Nanobody substitutions against ClpB

The target is the Clp protease ClpB from Gammaproteobacteria, possibly a single domain of it.

Target sequence: MARILATIPDLQSGEYLHVLHRMEPHFLYPILTREGYTWLTQPGRDVPVEIYIWRTHDAKAEAAARAETR

Starting nanobody, numbered sequentially along the chain: QVQLQESGGGLVQPGGSLRLSCAASGLTSSIYTMGWFRQAPGKEREFVAMISWSGSRIDYADSVKGRFTISRDNGKNTVYLQMDSLKPEDTAVYYCAANLNPIRRSNPLRGFDSWGQGTQVTVSS

Folding the sequences together gives this model.
Amino acid sequence: MARILATIPDLQSGEYLHVLHRMEPHFLYPILTREGYTWLTQPGRDVPVEIYIWRTHDAKAEAAARAETR
Amino acid sequence: QVQLQESGGGLVQPGGSLRLSCAASGLTSSIYTMGWFRQAPGKEREFVAMISWSGSRIDYADSVKGRFTISRDNGKNTVYLQMDSLKPEDTAVYYCAANLNPIRRSNPLRGFDSWGQGTQVTVSS
């Protein structure tokens, strides 16, 4: 969680993060909302959870991230 | 700190094949993703291929799809790039890259934190 929080301020326009995680980080989500980030969590292929994170209202980043989850 | 060493570059005729290898050493943690990039003289470095640590996620640049195949041998911490049907426009220095972080940026040029020194591939008649 701390590494994710240290990384998200560096997101550029149109960019998303792809996070491999051992468990669903429920404590992360209120922080993401408060700081202006949106996310999508799904079961992972090689790890229990994959999380995609982008800046709220970044339509290009959101479209790219959602395309990865289909 | 990880060190990446490419090998297998060389001179080949159009239509020919080469297999690049990249061995990782100095590991203190898992490598989450390995990949290949290339840079021709006077051009920006471009993404070629990437593969996840399990092999379950593979991606290619459109310009190489169907001709190049990335694979990895986790027992040797090595990634390979099989390059078939080579064209003169494939001429470049090929760089191996690794991401040691479970967090990946969607921009592939910002998503790798370790780089090799490069190996020259020249496709010429």

All structures and outcomes here are computed, not measured, with each effect coming from a comparison of predicted interfaces.

Trial 1 makes R105I and R110N in CDR3, and the model says they greatly weaken the interface. In the parent sequence, both arginines form salt bridges with the target's D10. R105 also lies against target E15 and L17, while R110 pairs with E15, touches Q12 and hydrogen bonds to the D10 backbone. The variant cannot be placed reliably on the target. Removing positive charge from beside an acidic patch is a plausible cause, though the two effects cannot be separated.

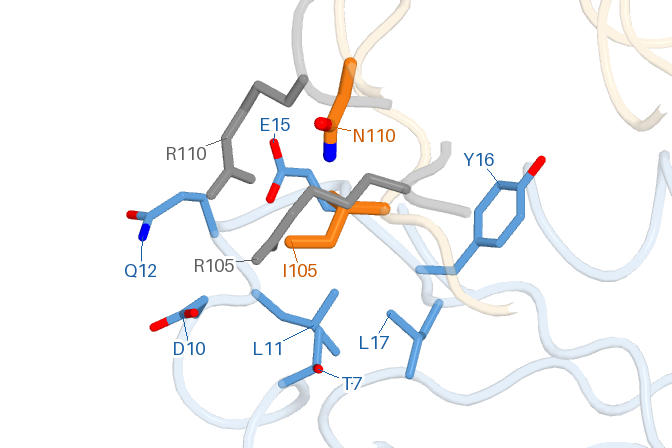
R105I and R110N near target D10, Q12, E15 and L17, with old side chains in gray, new ones in orange and target residues in blue. Only one of the repeated predictions is pictured each time, with dashes for its possible hydrogen bonds; the text goes by what most predictions agree on, which may be fewer bonds.

With I103L and R110T introduced in trial 2, predicted affinity falls far below that of the parent sequence. The binder's I103 normally rests against target R3, I4, L17 and V19, a largely hydrophobic surface. Leucine keeps that character but branches differently, and threonine has neither the charge nor the reach of R110. No dependable binding mode emerges, so the result says little about leucine itself.

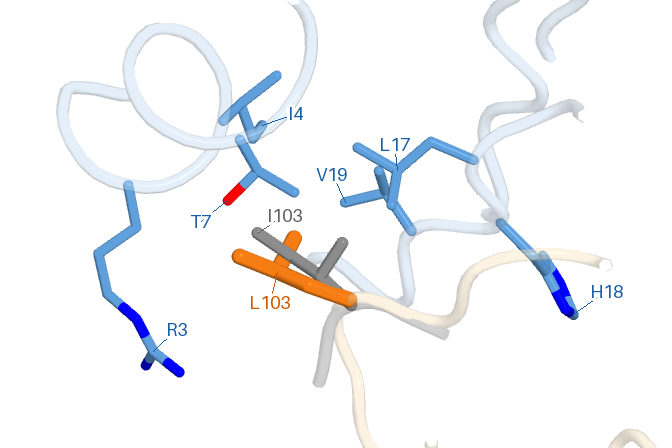
I103L among target R3, I4, L17 and V19.

Following R105Y and G111A in trial 3, the target is expected to be bound better than by the parent sequence. The binder's Y105 gives up the salt bridge to target D10 but still lies against D10, E15 and L17, and adds T7 and L11. Binder I103 now reaches T7 as well. A broad ring probably covers this partly nonpolar patch better than arginine does. Position 111 has no lasting target contact before or after, but alanine could affect the loop's shape, so credit goes to the pair. Both are carried forward.

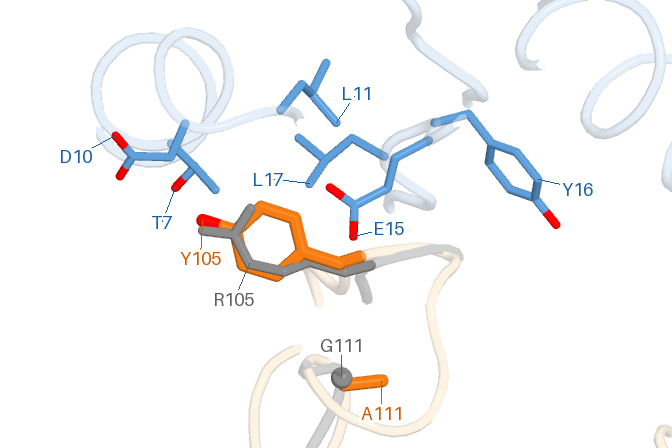
R105Y and G111A, with target T7, D10, L11, E15 and L17.

Trial 4 makes S56Q and R57V in CDR2, which the model says weaken the interface. In the updated parent sequence, S56 hydrogen bonds to target D46 and touches R45. Binder R57 sits near the like charge of R45, but forms salt bridges with target E50 and E68 and a hydrogen bond with Y52. Q56 only grazes R45, V57 simply rests against it, and binder Y105 loses target L11. The lost polar bonds seem to outweigh any relief from repulsion.

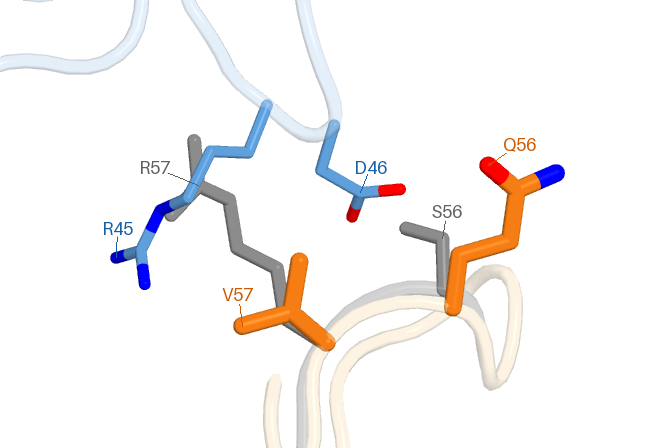
S56Q and R57V near target R45 and D46, with the old binder laid onto the new pose.

With R104F introduced in trial 5, computed affinity holds about steady, and the parent sequence is kept. The binder's R104 has a backbone-to-backbone hydrogen bond with H18, on a target strand, and further hydrogen bonding to that residue. Phenylalanine keeps the backbone bond and trades the rest for packing against target H18 and L20. This suggests that the main chain matters more here than the charge.

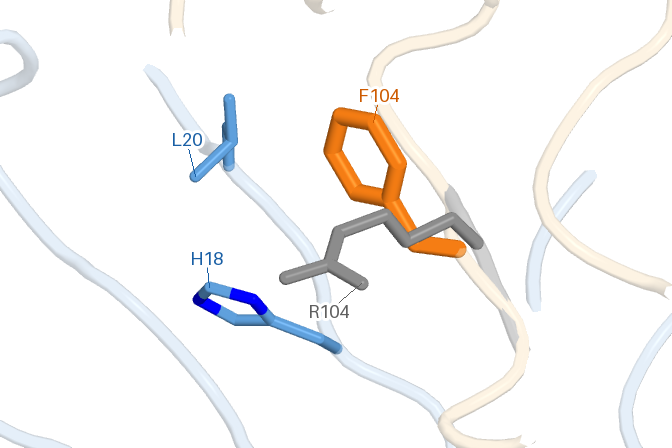
R104F beside target H18 and L20.

Following Y105A in trial 6, the target is predicted to be bound far worse than by the parent sequence. The tyrosine spans target T7, D10, L11, E15 and L17, whereas alanine only brushes E15, Y16 and L17. Binder R110 also loses target Q12, and a new hydrogen bond from binder S52 to target D46 does not compensate. This single substitution shows how much the modelled interface depends on the side chain at 105.

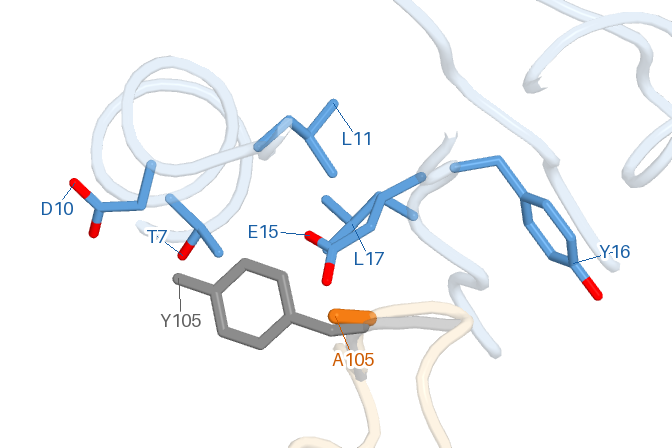
Y105A among target T7, D10, L11, E15 and L17.

Trial 7 makes S106R, and the model says it severely weakens the interface. The binder's S106 sits against target Y16 and hydrogen bonds to its backbone, through both main chain and side chain. Arginine leaves the complex without a trustworthy pose. Its long, charged side chain may be unable to reproduce this close polar fit, but there are no new contacts to confirm that.

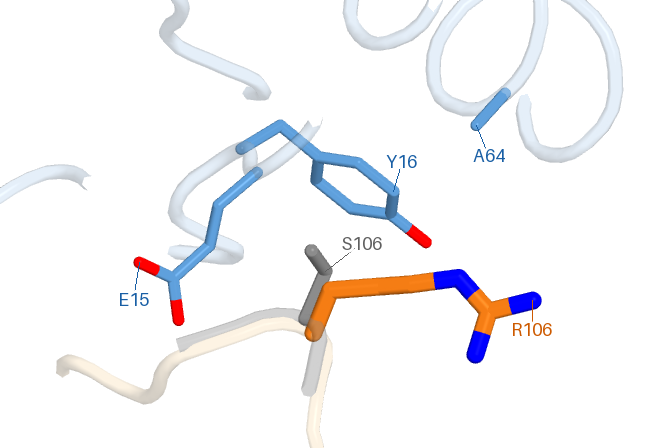
S106R near target E15 and Y16.

With S56K and S106W introduced in trial 8, predicted affinity drops sharply. Lysine replaces the binder serine that bonds to target D46 and puts a positive charge near target R45. Tryptophan puts a large, rigid ring where serine meets the target's Y16 backbone. Either could be disruptive, and with the binder's placement uncertain, neither can be singled out.

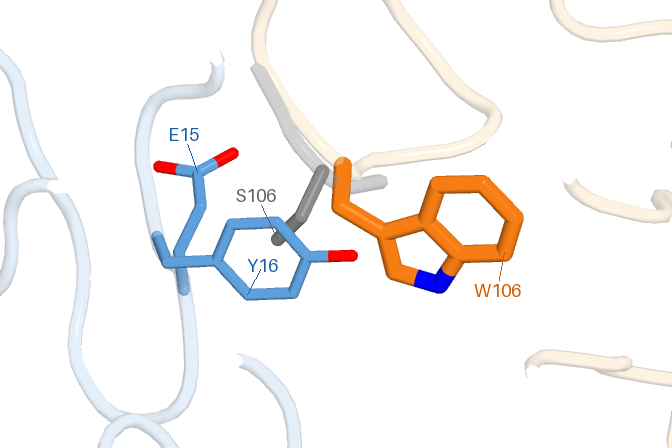
S106W near target E15 and Y16.

Following R57Y and R104Y in trial 9, the target is expected to be bound worse than by the parent sequence. The binder's Y104 keeps the hydrogen bonding to target H18 and packs against H18 and L20. Binder Y57 leans on target R45 but loses the bonds to E50, E68 and Y52, while binder S52 gains a hydrogen bond to D46. Since an aromatic ring at 104 is tolerated in trial 5, the loss of R57 is the likelier cause.

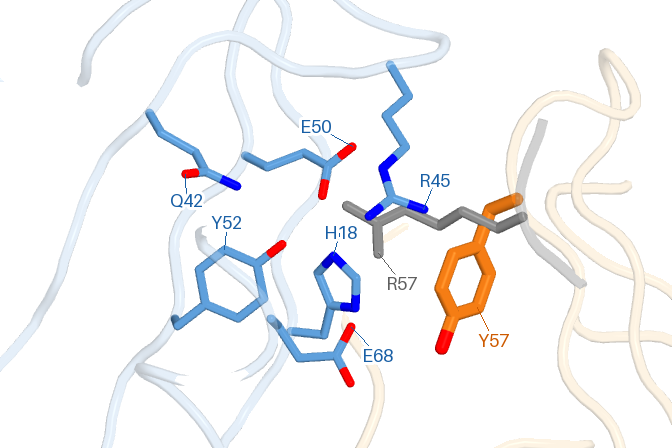
R57Y among target R45, E50, Y52 and E68.

Trial 10 makes R110A, which the model says greatly weakens the interface. In the parent sequence, R110 forms a salt bridge with target E15, hydrogen bonds to the D10 backbone and lies along Q12. Alanine can make neither bond, and no reliable complex is predicted. The arginine appears to anchor CDR3 to this acidic target loop, and its loss could be enough to explain trials 1 and 2.

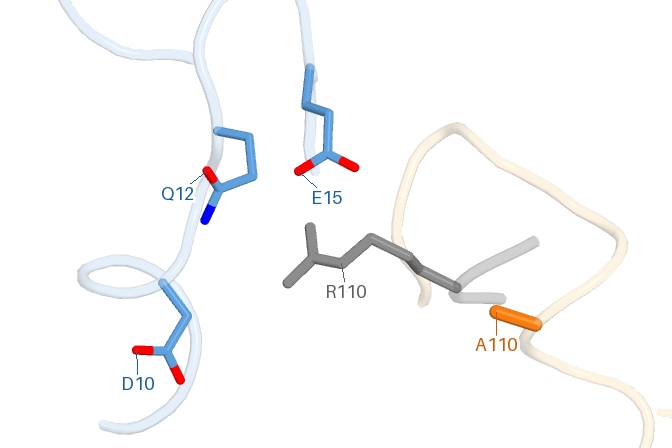
R110A near target D10, Q12 and E15.

With S54Q and S56Y introduced in trial 11, modelled affinity is about unchanged, and the parent sequence stays. Both binder serines hydrogen bond to target D46, and both bonds disappear. Instead, Q54 presses against D46 and Y56 keeps the contact with target R45. These hydrogen bonds therefore seem replaceable, which points to R57 as the more important loss in trial 4.

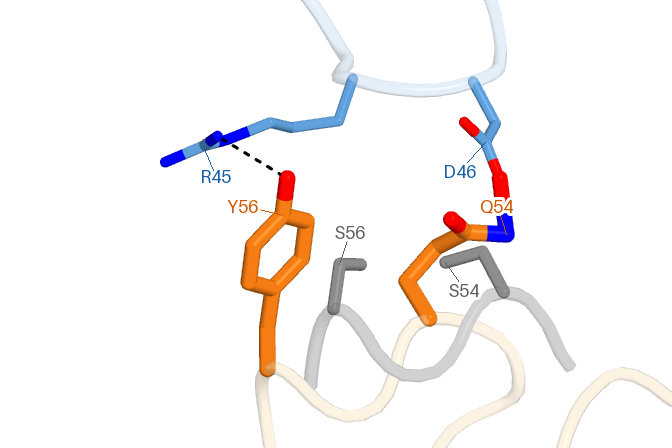
S54Q and S56Y beside target R45 and D46.

Following I103M and S106Q in trial 12, the target is predicted to be bound about as well as by the parent sequence, which is retained. The binder's M103 still covers target R3, I4, L17 and V19, though not T7. Q106 preserves the hydrogen bonds to the target's Y16 backbone and also touches E15. Binder Y105 gains a hydrogen bond to the target's T7 backbone, while binder P102 loses its packing against target L20. Position 106 can thus take a longer residue, perhaps because a neutral amide can stand in for the serine hydroxyl.

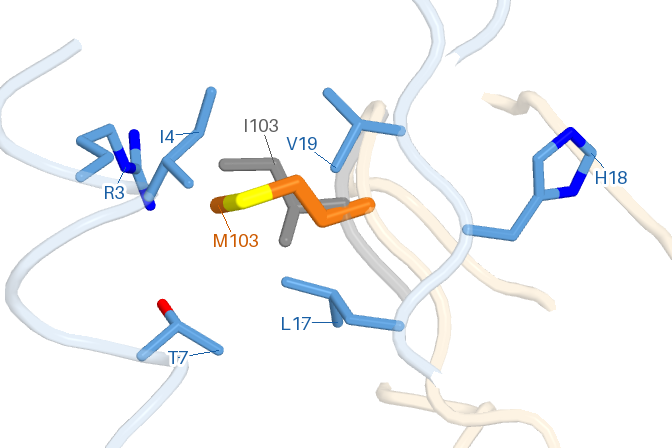
I103M among target R3, I4, T7, L17 and V19.

Trial 13 makes Y105S, and the model says it weakens the interface by a wide margin. Serine loses the tyrosine's contacts with target T7, D10 and L11 and only skims E15, Y16 and L17. Binder R110 again slips off target Q12. The resemblance to alanine suggests that a hydroxyl is of little use here without the bulk of the ring.

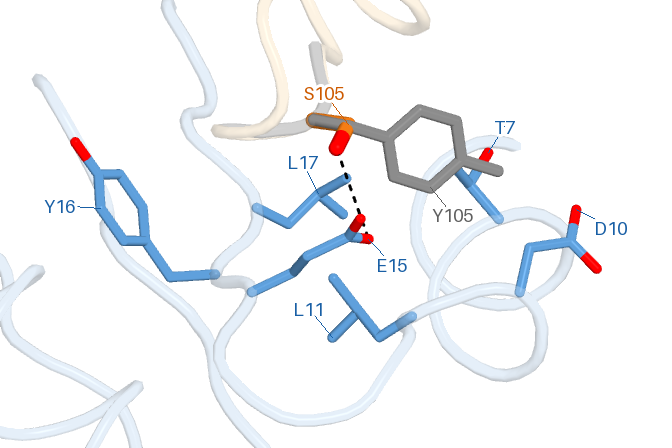
Y105S among target T7, D10, L11, E15 and L17.

With R57T and Y105T introduced in trial 14, computed affinity falls steeply. The binder's T57 loses the arginine's bonds and hardly reaches target E68, while T105 makes only faint contact with target L11, E15, Y16 and L17. Binder W53 gains contact with target D46, and binder R104 with L20, but R110 loses Q12. Both threonines look too short for their sites, although their shares of the loss are unknown.

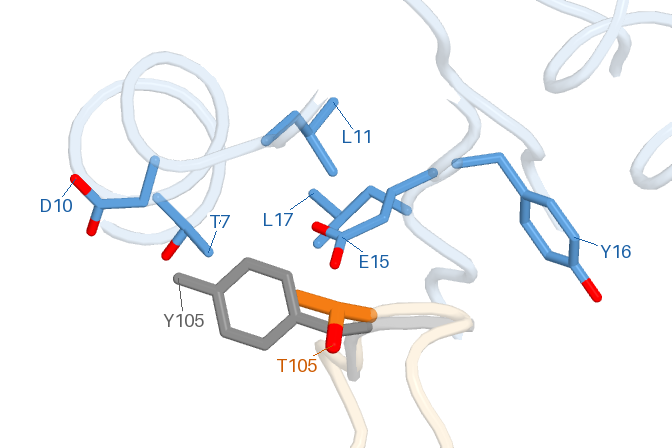
Y105T among target T7, D10, L11, E15 and L17.

Following N101T in trial 15, the target is expected to be bound better than by the parent sequence. This CDR3 position only grazes target R3, as either asparagine or threonine, and binder I103 loses its contact with target T7. The contacts do not explain the gain, which might come from the branched side chain steadying the loop. N101T is carried forward.

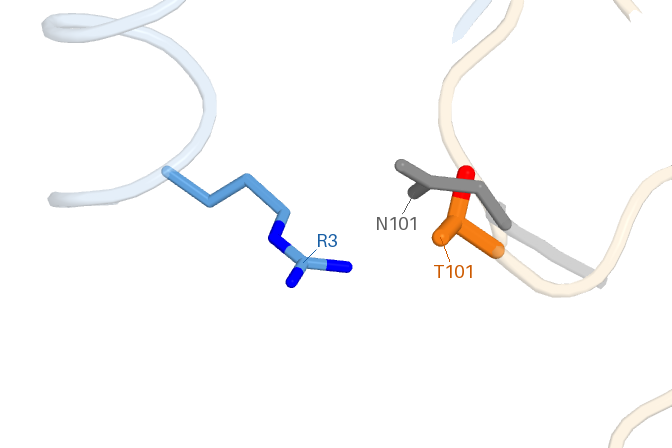
N101T near target R3.

Trial 16 makes S106M and R110G, which the model says severely weaken the interface. Methionine lacks the hydroxyl that binder S106 offers the target's Y16 backbone, and glycine removes the side chain that holds target D10, Q12 and E15. The binder's position becomes uncertain. Losing R110 is damaging by itself in trial 10, so methionine cannot be judged separately.

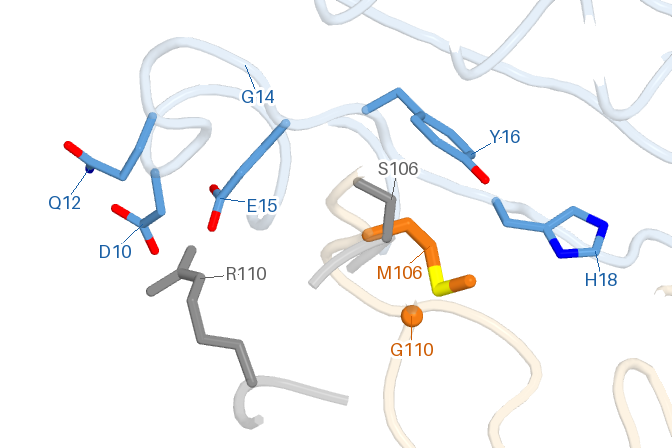
S106M and R110G near target D10, Q12, E15 and Y16.

With R104S and N107T introduced in trial 17, predicted affinity rises. The binder's S104 keeps only the backbone pairing with target H18. Binder T107 hydrogen bonds to target E15, which the asparagine scarcely reached, while binder Y32 loses contact with target L20. The new bond is a plausible source of the gain, but neither substitution is tested alone. Both are carried forward.

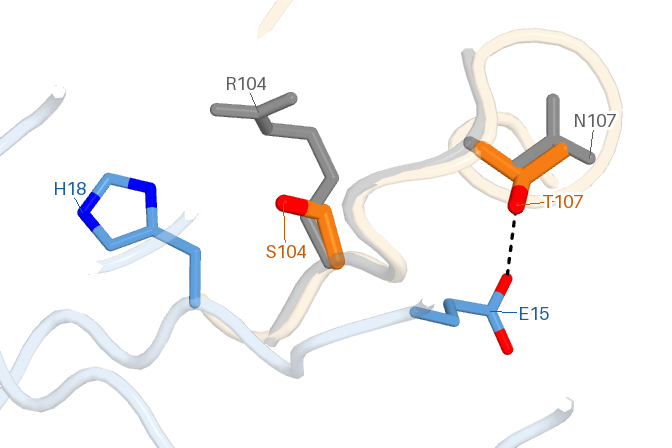
R104S and N107T beside target E15 and H18.

The resulting design is the best overall. It carries N101T, R104S, R105Y, N107T and G111A, has a confidently modelled interface, and is predicted to bind far better than the starting nanobody.

Final sequence: QVQLQESGGGLVQPGGSLRLSCAASGLTSSIYTMGWFRQAPGKEREFVAMISWSGSRIDYADSVKGRFTISRDNGKNTVYLQMDSLKPEDTAVYYCAANLTPISYSTPLRAFDSWGQGTQVTVSS

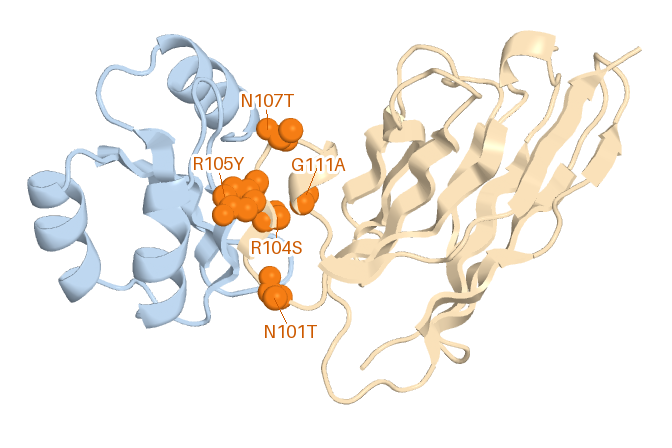
The final complex, with the target in pale blue, the binder in pale orange and side chains that differ from the start as orange spheres.

Against this target, the predictions favor a CDR3 whose backbone pairs with target Y16, H18 and L20 through binder positions 106, 104 and 102. They favor tyrosine at 105 over the target patch from T7 to L17, and arginine at 110 against target D10 and E15. Position 103 suits a hydrophobic residue such as isoleucine or methionine, and 106 a neutral polar one such as serine or glutamine. The side chain at 104 can vary widely. Threonine is favored at 101 and, alongside S104, at 107, where it bonds to target E15. In CDR2, the predictions favor arginine at 57 for target E50, Y52 and E68, while 54 and 56 are more forgiving. They disfavor small residues at 105, arginine at 106, and every tested variant that gives up R110 or R57.